# Reshaping an antibody against an Acidobacteriota ParB/Sulfiredoxin domain protein

The target is a ParB/Sulfiredoxin domain-containing protein from unclassified Acidobacteriota, possibly just one domain of it. The site combines helices and loops, with charged side chains beside nonpolar ones. The binder is an antibody Fv with a heavy chain (HC) and a light chain (LC), each numbered sequentially.

Target sequence: MRADPFDAARAQSPTRVLPAREVVDLLPLSHAPEVVAAYAEAMARGERFPPVSVVRLLGRFVLADGHKRLAAARSLGVGEVPVEVWPFTRLLLDQARQVRDNARKNGRILRALVSDPAEARRLVAATAGHWRRVAASLAHHLRRAGAR

Starting antibody: VH: EVKLHQSGAELVNPGASVKISCKAPGYTFTSNYIEWVKQRPGHGLEWIGEIDIEKGKTNYNEKFKDKATFTADTSSNTAYMQLSSLTSDDSAVYYCAKNGLQYWGQGTTVTVSS VL: DIELTQSPSSMYASLGERVTITCKASQDAGDLLNWFQQKPGKSPKTLIYHADFLFDGVPSRFSGSGSGQDYSLIISSLEFEDMGIYYCLQLRKTPLTFGGGTKLELK

Predicted starting complex, target first:
């Protein structure tokens, strides 16, 4: 009924198959619902997608790349997904590249906001809130793994 | 190798209708959708719309909703597109495709005589 | 509707040359962008899907890059069989739309 929307061909690392529920997404609500819906529609139309990428962290598989793809696949009831397991060094290099790219974009935004202290305080609060949510999500998943 | 097979070339008079078929192997696709695409020299490629072969559900590009009609025969895994009230602007190569336009038929040339 | 603008519309390149073709979307395509090649008298052949993932059976000299509104197809070292017309396609939003094409010619 629901076909696997993922194509493991040409992955950089060997793929393995995991139950979709075992892939931990630390920030599952971080993407606009309309973008996730577009991915789900493309999957339903039969478009194939590259496998999502995970790292092994504290005994769990944590999503490193493919958040929109995983969310869309879950919304379609896909039970198992092929994943590319990244070594942790690759995750660190990928995160460093994203920080560099985002810093250039955010530097322009921050320069525009620096003349408004209220906006600067809102930006700081939002950033702190983001990391607080990430930490809470990780703690929640670790407590559930321990309770088993 | 995955192949979609379309019906042969058509030479038709203005005002007539034509029906193009697209047959897909049933076991090699992950979706029941067939996409239809028009290609004219100088006008590029245009998506006409799609049909779910099993459910019969259609989605048309607004530009073509009064020109094209999609039907399907689930038992033969065949999709059809009928083009009506043909004019010289309808002369083109028409493709069917599957899996989000990843697999394409060989094309059907429709020529509307002047 | 999402418009796709390809550049250049045509180009000449030598064997072994690195070729870059660009596709600009009028709005965020969400990496739901494919590239395909069409040779005269033939149906399209998919090269790249999801912006940068190589389709099965496609030579590794082809690659894709980009995100958001700006995408590129790259041929690292042009070969004779790479002549033809290249198109981008967005699947972010219906109606599905194509770029205008890039004709790639040897010389």
């Amino acid at each position: 009924m629901r076909a696997d929307p993922f194509d493991a061909a040409r992955a950089q690392s060997p793929t393995r198959v995991l139950p979709a529920r075992e892939v931990v997404d630390l920030l599952p609500l971080s993407h606009a619902p309309e973008v996730v819906a577009a991915y789900a529609e493309a999957m339903a139309r039969g478009e194939r997608f590259p496998p999502v990428s995970v790292v092994r962290l504290l005994g769990r598989f944590v999503l490193a790349d493919g958040h929109k793809r995983l969310a869309a696949a879950r919304s379609l009831g896909v039970g198992e997904v092929p994943v590319e397991v990244w070594p942790f060094t690759r995750l660190l290099l990928d995160q460093a590249r994203q920080v560099r790219d985002n810093a250039r974009k955010n530097g322009r935004i921050l320069r525009a906001l620096v003349s408004d202290p209220a906006e600067a305080r809102r930006l700081v609060a939002a950033t702190a809130g983001h990391w607080r949510r990430v930490a809470a999500s990780l703690a929640h998943h670790l407590r559930r793994a321990g309770a088993r | 190798e995955v192949k979609l097979h379309q019906s042969g070339a058509e030479l038709v008079n203005p005002g007539a209708s034509v029906k193009i078929s697209c047959k897909a192997p049933g076991y090699t696709f992950t979706s029941n959708y067939i996409e239809w695409v028009k290609q004219r020299p100088g006008h590029g490629l245009e998506w006409i719309g799609e049909i779910d072969i099993e459910k019969g559900k259609t989605n048309y590009n607004e530009k073509f909703k009064d020109k094209a009609t999609f039907t399907a025969d689930t038992s033969s895994n065949t999709a059809y597109m009928q083009l009506s009230s043909l004019t010289s602007d309808d002369s083109a190569v028409y493709y069917c495709a599957k899996n989000g336009l990843q697999y394409w038929g060989q094309g059907t040339t429709v020529t509307v005589s002047s | 509707d999402i418009e796709l603008t390809q550049s250049p519309s045509s180009m000449y390149a030598s064997l072994g040359e690195r070729v870059t073709i660009t596709c600009k979307a009028s709005q965020d395509a969400g990496d739901l962008l494919n590239w395909f090649q069409q040779k005269p008298g033939k149906s399209p052949k998919t090269l790249i899907y999801h912006a940068d993932f190589l389709f099965d059976g496609v030579p590794s000299r082809f690659s894709g890059s980009g995100s958001g509104q700006d995408y590129s197809l790259i041929i690292s070292s042009l070969e004779f069989e790479d002549m033809g017309i290249y198109y981008c396609l967005q699947l972010r939003k219906t109606p599905l739309t194509f770029g205008g094409g890039t004709k790639l010619e040897l010389k």

Every structure here is modeled, and every verdict on binding is a prediction, not a measurement.

Initially, HC Glu35 and Glu50 form salt bridges with target Arg45, while the LC covers target Ala38, Tyr39, Phe49 and Pro50. Each variant is compared with the baseline, the best design so far.

## HC N99P and LC G30F

What comes of a proline in CDR-H3 and a phenylalanine in CDR-L1? The pair is predicted to boost binding and becomes the baseline.

LC Phe30 retains glycine's backbone hydrogen bond to target Tyr39 and lays its ring against helical Glu34, Val35 and Ala38. HC Pro99 meets the target from Arg45 to Glu47, where asparagine met only Gly46. The pose shifts, pairing LC Asp31 with target Lys68 and HC Gln102 with target Arg10. Added nonpolar contact plausibly helps, but neither swap can claim the credit alone.

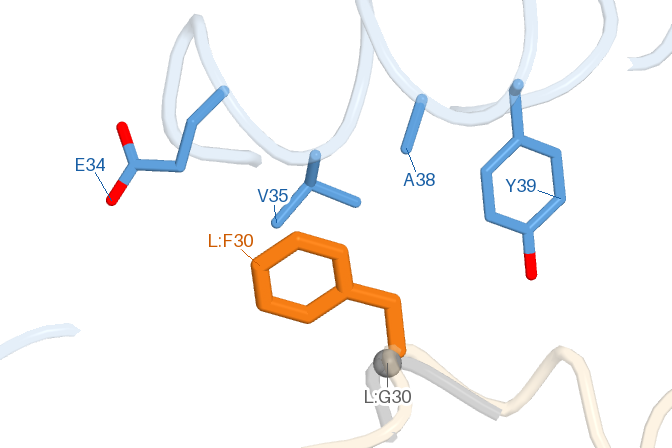
LC G30F beside target Glu34, Val35, Ala38 and Tyr39, with the old side chain gray, the new one orange and target residues blue. In every panel, a dashed line is a polar contact in that particular model; the discussion ignores those that don't recur across predictions.

## LC F30Y, Y49E and F55D

How do an extra hydroxyl and two acids fare? This variant underperforms in silico.

LC Tyr30 preserves phenylalanine's contacts. In the framework, LC Glu49 forms a salt bridge with target Arg10 but gives up tyrosine's packing against Arg10 and Pro50. LC Asp55 loses a faint touch on Arg10, and the pose shifts. An exposed charge pair may be poor payment for aromatic surface.

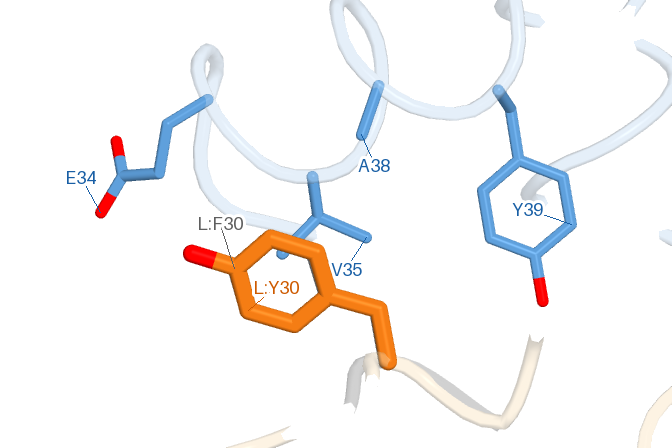
LC F30Y with target Glu34, Val35, Ala38 and Tyr39.

## HC T30N with LC F30G and L91P

What if LC position 30 returns to glycine alongside two other swaps? Predicted binding is about unchanged, so the baseline stays.

LC Gly30 only grazes the target helix, and LC Pro91 is as marginal to target Glu47 as leucine was. Meanwhile HC Asn30 hydrogen-bonds to the backbone of target Ala44, and HC Phe29 gains contact with target Arg2, Ala3 and Met43. These gains may offset the missing ring.

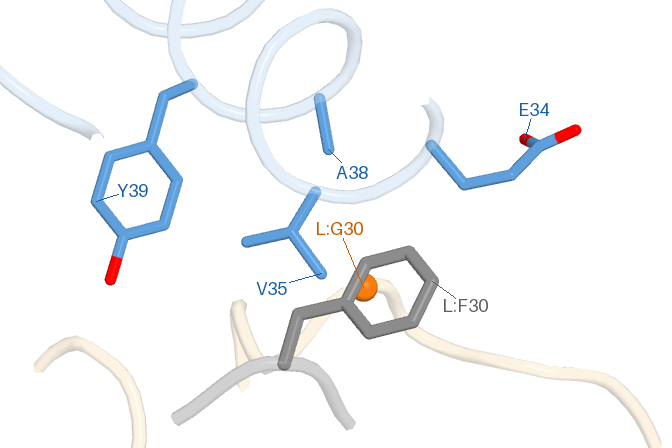
LC F30G near target Glu34, Val35, Ala38 and Tyr39.

## HC Y33I and P99N with LC F53Y

Does restoring the CDR-H3 asparagine matter when two aromatics also change? The variant comes out level in the prediction and is set aside.

HC Ile33 rests against target Arg45 as tyrosine did, while HC Asn99 loosens proline's contact with that region. LC Tyr53 stays on target Pro50 and adds a hydrogen bond to Asp65. In the shifted pose, contacts with target Arg10 give way to others with Asp7, Arg48 and Phe49, apparently an even trade.

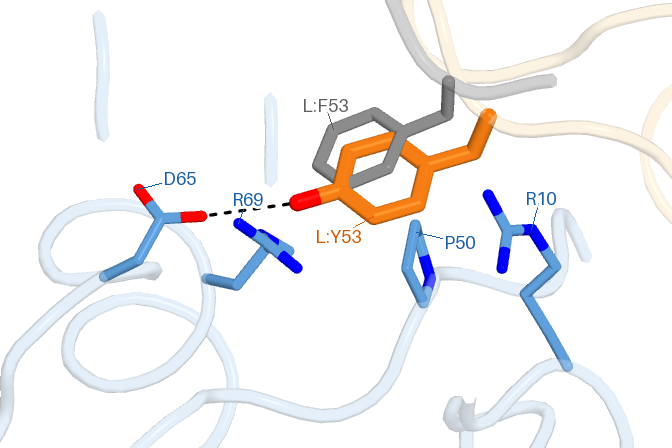
LC F53Y among target Arg10, Pro50, Asp65 and Arg69.

## HC E50D with LC L32P and L96F

What follows from a shorter acid, a proline and a larger hydrophobe? By the model, this variant is far less likely to bind.

No reliable pose emerges, so only the old contacts offer clues. HC Glu50 paired with target Arg45, which aspartate might not reach, and LC Leu96 lay near the same arginine. LC Leu32 covered target Ala38 and Tyr39, and proline could distort its loop. Any of these might be responsible.

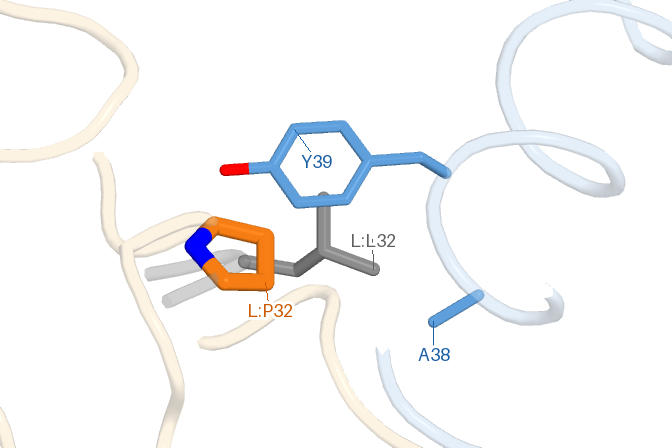
LC L32P with target Ala38 and Tyr39.

## HC N32H and Y33H with LC F30Y

How does the target receive two CDR-H1 histidines and a CDR-L1 tyrosine? The computed result is roughly a tie, and the baseline holds.

HC position 32 remains out of steady contact. HC His33 keeps tyrosine's contact with target Arg45 and adds a hydrogen bond to its backbone, but HC Glu35 loses its salt bridge there. LC Tyr30 again mimics phenylalanine, suggesting that the hydroxyl matters little.

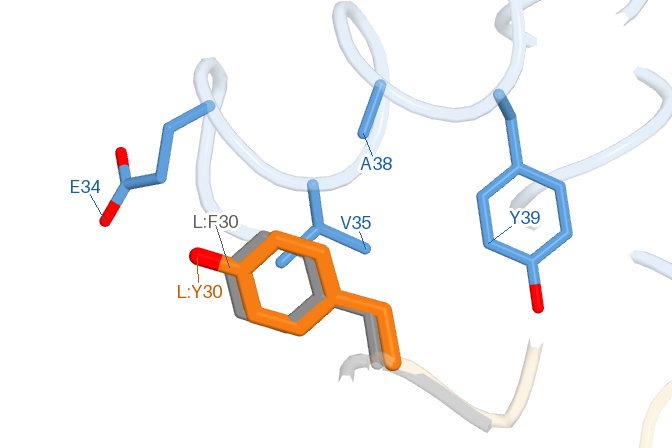
LC F30Y against target Glu34, Val35, Ala38 and Tyr39.

## HC P99V and LC F30H

What about valine and histidine at these two positions? Binding is predicted to stay much the same, and neither swap is kept.

HC Val99 retains only target Gly46 from proline's contacts. LC His30 still meets target Val35 and bonds to Tyr39 through its backbone, but covers less helix. The shifted pose loses links to target Arg10 and Lys68, perhaps compensated by new hydrogen bonds from HC Ser31 and Gly100 to the Arg45 backbone.

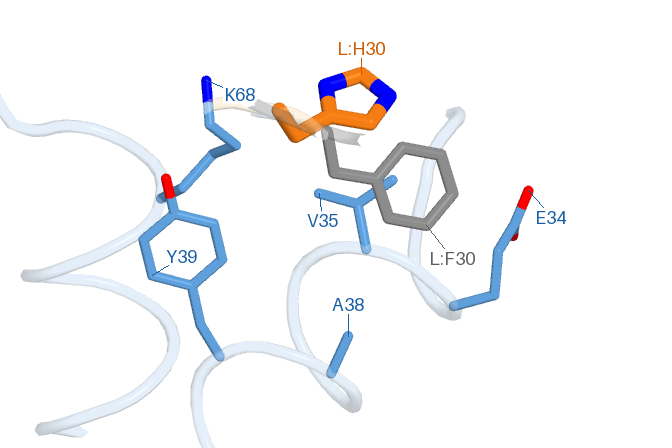
LC F30H with target Glu34, Val35, Ala38, Tyr39 and Lys68.

## HC Y103D and LC F53M

What happens when these aromatics become aspartate and methionine? The variant falls far behind in the prediction.

HC Tyr103 only brushed target Arg10, and aspartate makes no steady contact. LC Met53 keeps target Pro50 and also reaches Arg69. These small differences do not explain so large a drop; the tyrosine might support the antibody's own structure.

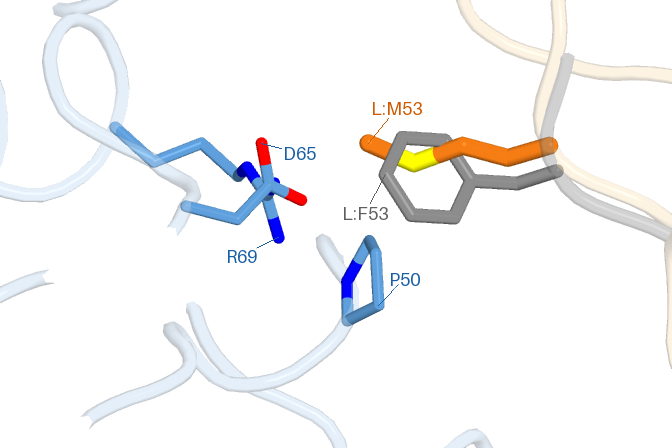
LC F53M near target Pro50, Asp65 and Arg69.

## HC G100S and LC D31S

What does serine do in CDR-H3 and CDR-L1? Together, the swaps are computed to be unfavorable.

HC Ser100 hydrogen-bonds to target Glu47, which glycine only skimmed. However, LC Ser31 cannot sustain aspartate's salt bridge with target Lys68. As the pose shifts, HC Glu35 also loses its bridge to target Arg45, and LC Tyr49 leaves target Pro50. The losses seem to outweigh the new bonds.

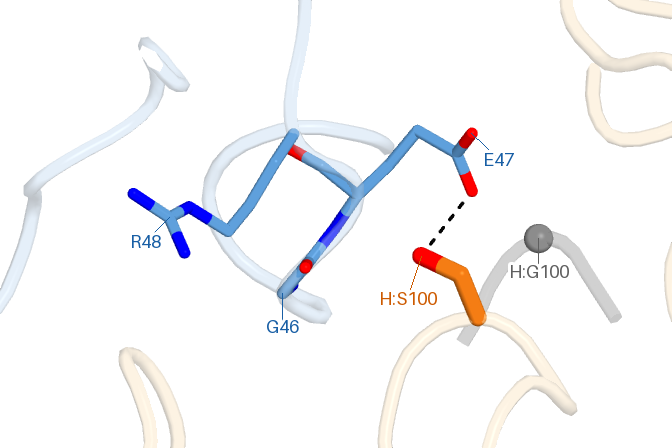
HC G100S beside target Gly46, Glu47 and Arg48.

## HC P99D and LC F53Y

How does an acid in CDR-H3 combine with tyrosine in CDR-L2? The pair is predicted to diminish binding sharply.

The antibody adopts a different pose: HC Asp99 has no steady partner, and LC Tyr53 leaves target Pro50 for Lys105 and His130. Since Tyr53 appeared in a level variant earlier, suspicion falls on aspartate, which in the old pose would bring negative charge near target Glu47.

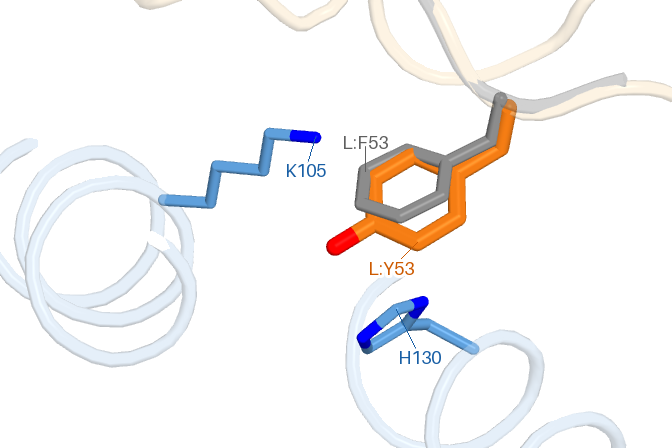
LC F53Y with target Lys105 and His130, the old binder overlaid on the variant's pose.

## HC P99F with LC D31R and Y49N

What results from a bulkier ring, a reversed charge and a smaller framework residue? This variant underperforms badly in silico.

The model cannot place it with confidence. HC Phe99 might crowd the target loop at Gly46, LC Arg31 could repel target Lys68, and LC Asn49 lacks the ring that covered target Arg10 and Pro50. Their effects cannot be separated.

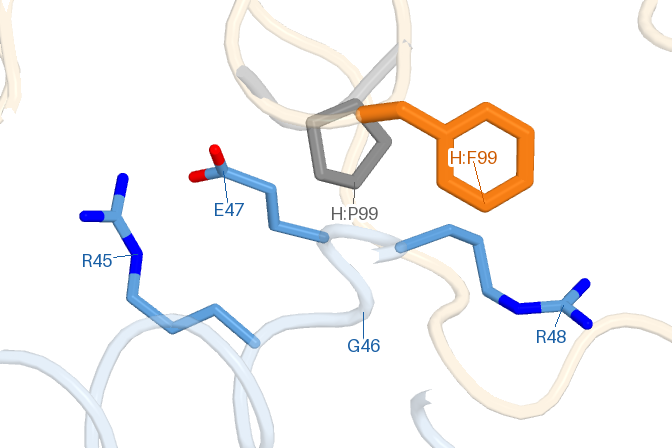
HC P99F overlaid on the baseline pose near target Arg45, Gly46, Glu47 and Arg48.

## HC I53P and P99D

Does the CDR-H3 aspartate behave differently with a CDR-H2 proline? This variant is less likely to bind than the baseline, by the model.

HC position 53 has no steady target contact before or after. The pose is again different, with HC Asp99 far from proline's partners and just grazing target Ala126. Both Asp99 variants abandon the baseline pose, strengthening the inference that an acid suits this position poorly.

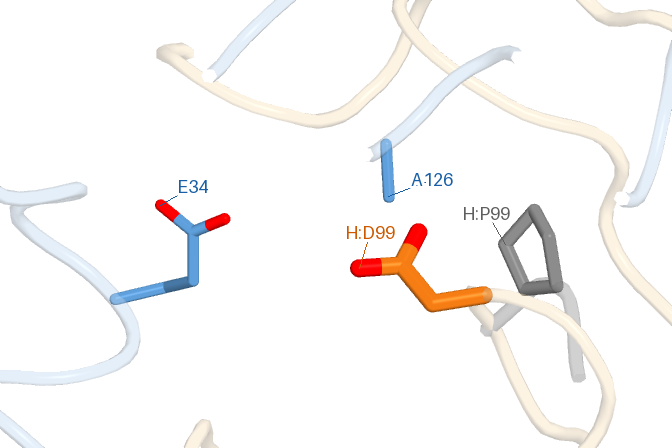
HC P99D with target Glu34 and Ala126, the old binder overlaid on the variant's pose.

## HC Y33H and LC L91I

What does the CDR-H1 histidine do alongside isoleucine in CDR-L3? The pair outperforms in silico and becomes the baseline.

HC His33 stays against target Arg45. LC Ile91 sits against target Glu47, which leucine scarcely reached, and its backbone hydrogen-bonds to Arg45. HC Gly100 gains a backbone bond to Glu47, LC Thr94 meets Arg45, and LC Leu32 meets target Phe49. Both HC Glu35 and Glu50 lose their salt bridges to Arg45, so close fit may matter more here than charge pairing. Neither swap is tested alone.

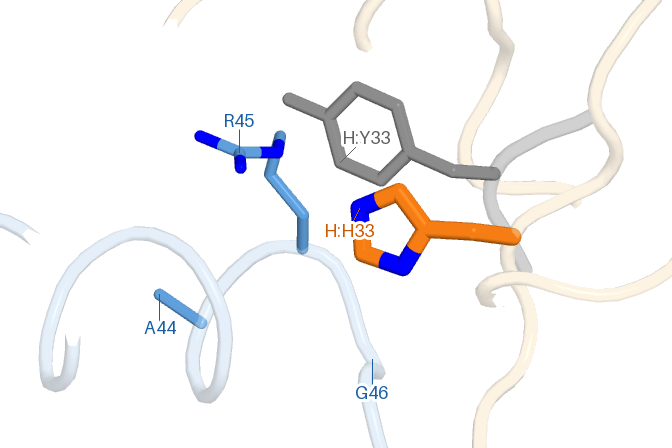
HC Y33H beside target Ala44, Arg45 and Gly46.

## HC E35D and G100L

What about shortening the acid and giving the glycine a side chain? The variant comes out behind in the prediction.

HC Asp35 loses glutamate's slight contact with target Arg45. HC Leu100 touches target Arg45 and Glu47, but glycine's backbone hydrogen bond disappears, and HC Pro99 leaves target Gly46. Together with the serine variant, this hints that glycine suits position 100, although both variants carry a second swap.

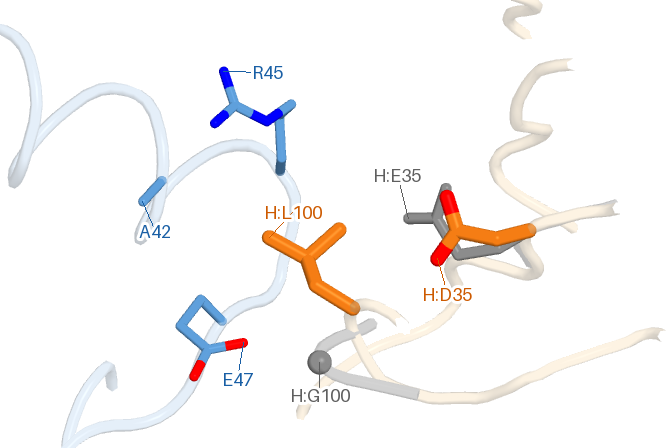
HC G100L and E35D with target Ala42, Arg45 and Glu47.

## HC E54L with LC F53L and F55H

How do three swaps in CDR-H2 and CDR-L2 fare? They are computed to be favorable and are carried forward.

HC Leu54, like glutamate, has no steady target contact. LC Leu53 replaces phenylalanine against target Pro50, and LC His55 remains at the fringe of target Arg10. These essentially unchanged contacts do not explain the gain.

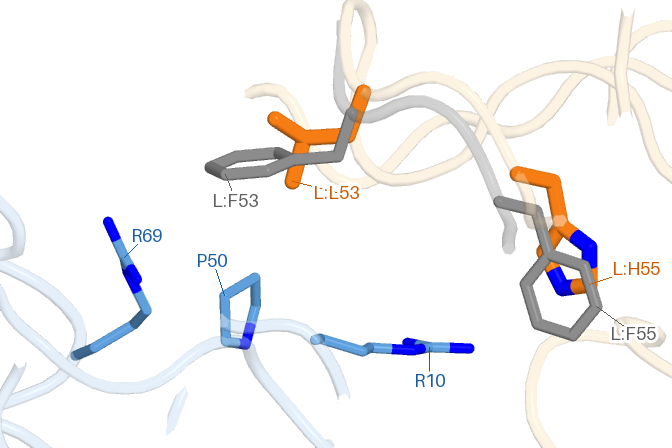
LC F53L and F55H near target Arg10, Pro50 and Arg69.

## The resulting design

This variant is the overall best, far ahead of the start in the prediction and with a confidently modeled interface. It carries HC Y33H, E54L and N99P, plus LC G30F, F53L, F55H and L91I.

Final antibody: VH: EVKLHQSGAELVNPGASVKISCKAPGYTFTSNHIEWVKQRPGHGLEWIGEIDILKGKTNYNEKFKDKATFTADTSSNTAYMQLSSLTSDDSAVYYCAKPGLQYWGQGTTVTVSS VL: DIELTQSPSSMYASLGERVTITCKASQDAFDLLNWFQQKPGKSPKTLIYHADLLHDGVPSRFSGSGSGQDYSLIISSLEFEDMGIYYCLQIRKTPLTFGGGTKLELK

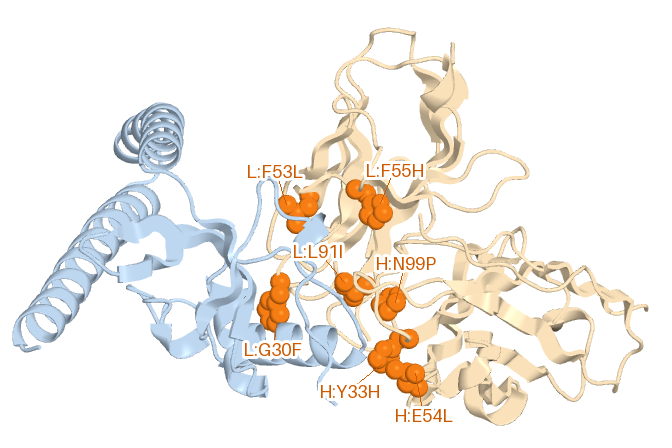
The final complex, with the target pale blue, the binder pale orange and side chains that differ from the start as orange spheres.

## What this target wants

The predictions favor a close fit around target Arg45, Gly46 and Glu47: compact, uncharged side chains at HC 33 and 99, glycine at HC 100, and isoleucine at LC 91. Hydrogen bonds, several involving backbone, hold this loop region, and salt bridges to Arg45 appear optional.

They also favor nonpolar cover, with LC Phe30 and Leu32 on the target helix around Ala38 and Tyr39, and LC Tyr49 and Leu53 on target Pro50. At the edges, LC Asp31 supplies an acid for target Lys68, and HC Gln102 hydrogen-bonds to target Arg10 and Glu47.

The model argues most clearly against aspartate at HC 99. Phenylalanine there, a side chain at HC 100, aspartate at HC 103, proline at LC 32, and loss of LC Asp31 or Tyr49 also accompany weaker predicted binding, though always alongside other swaps.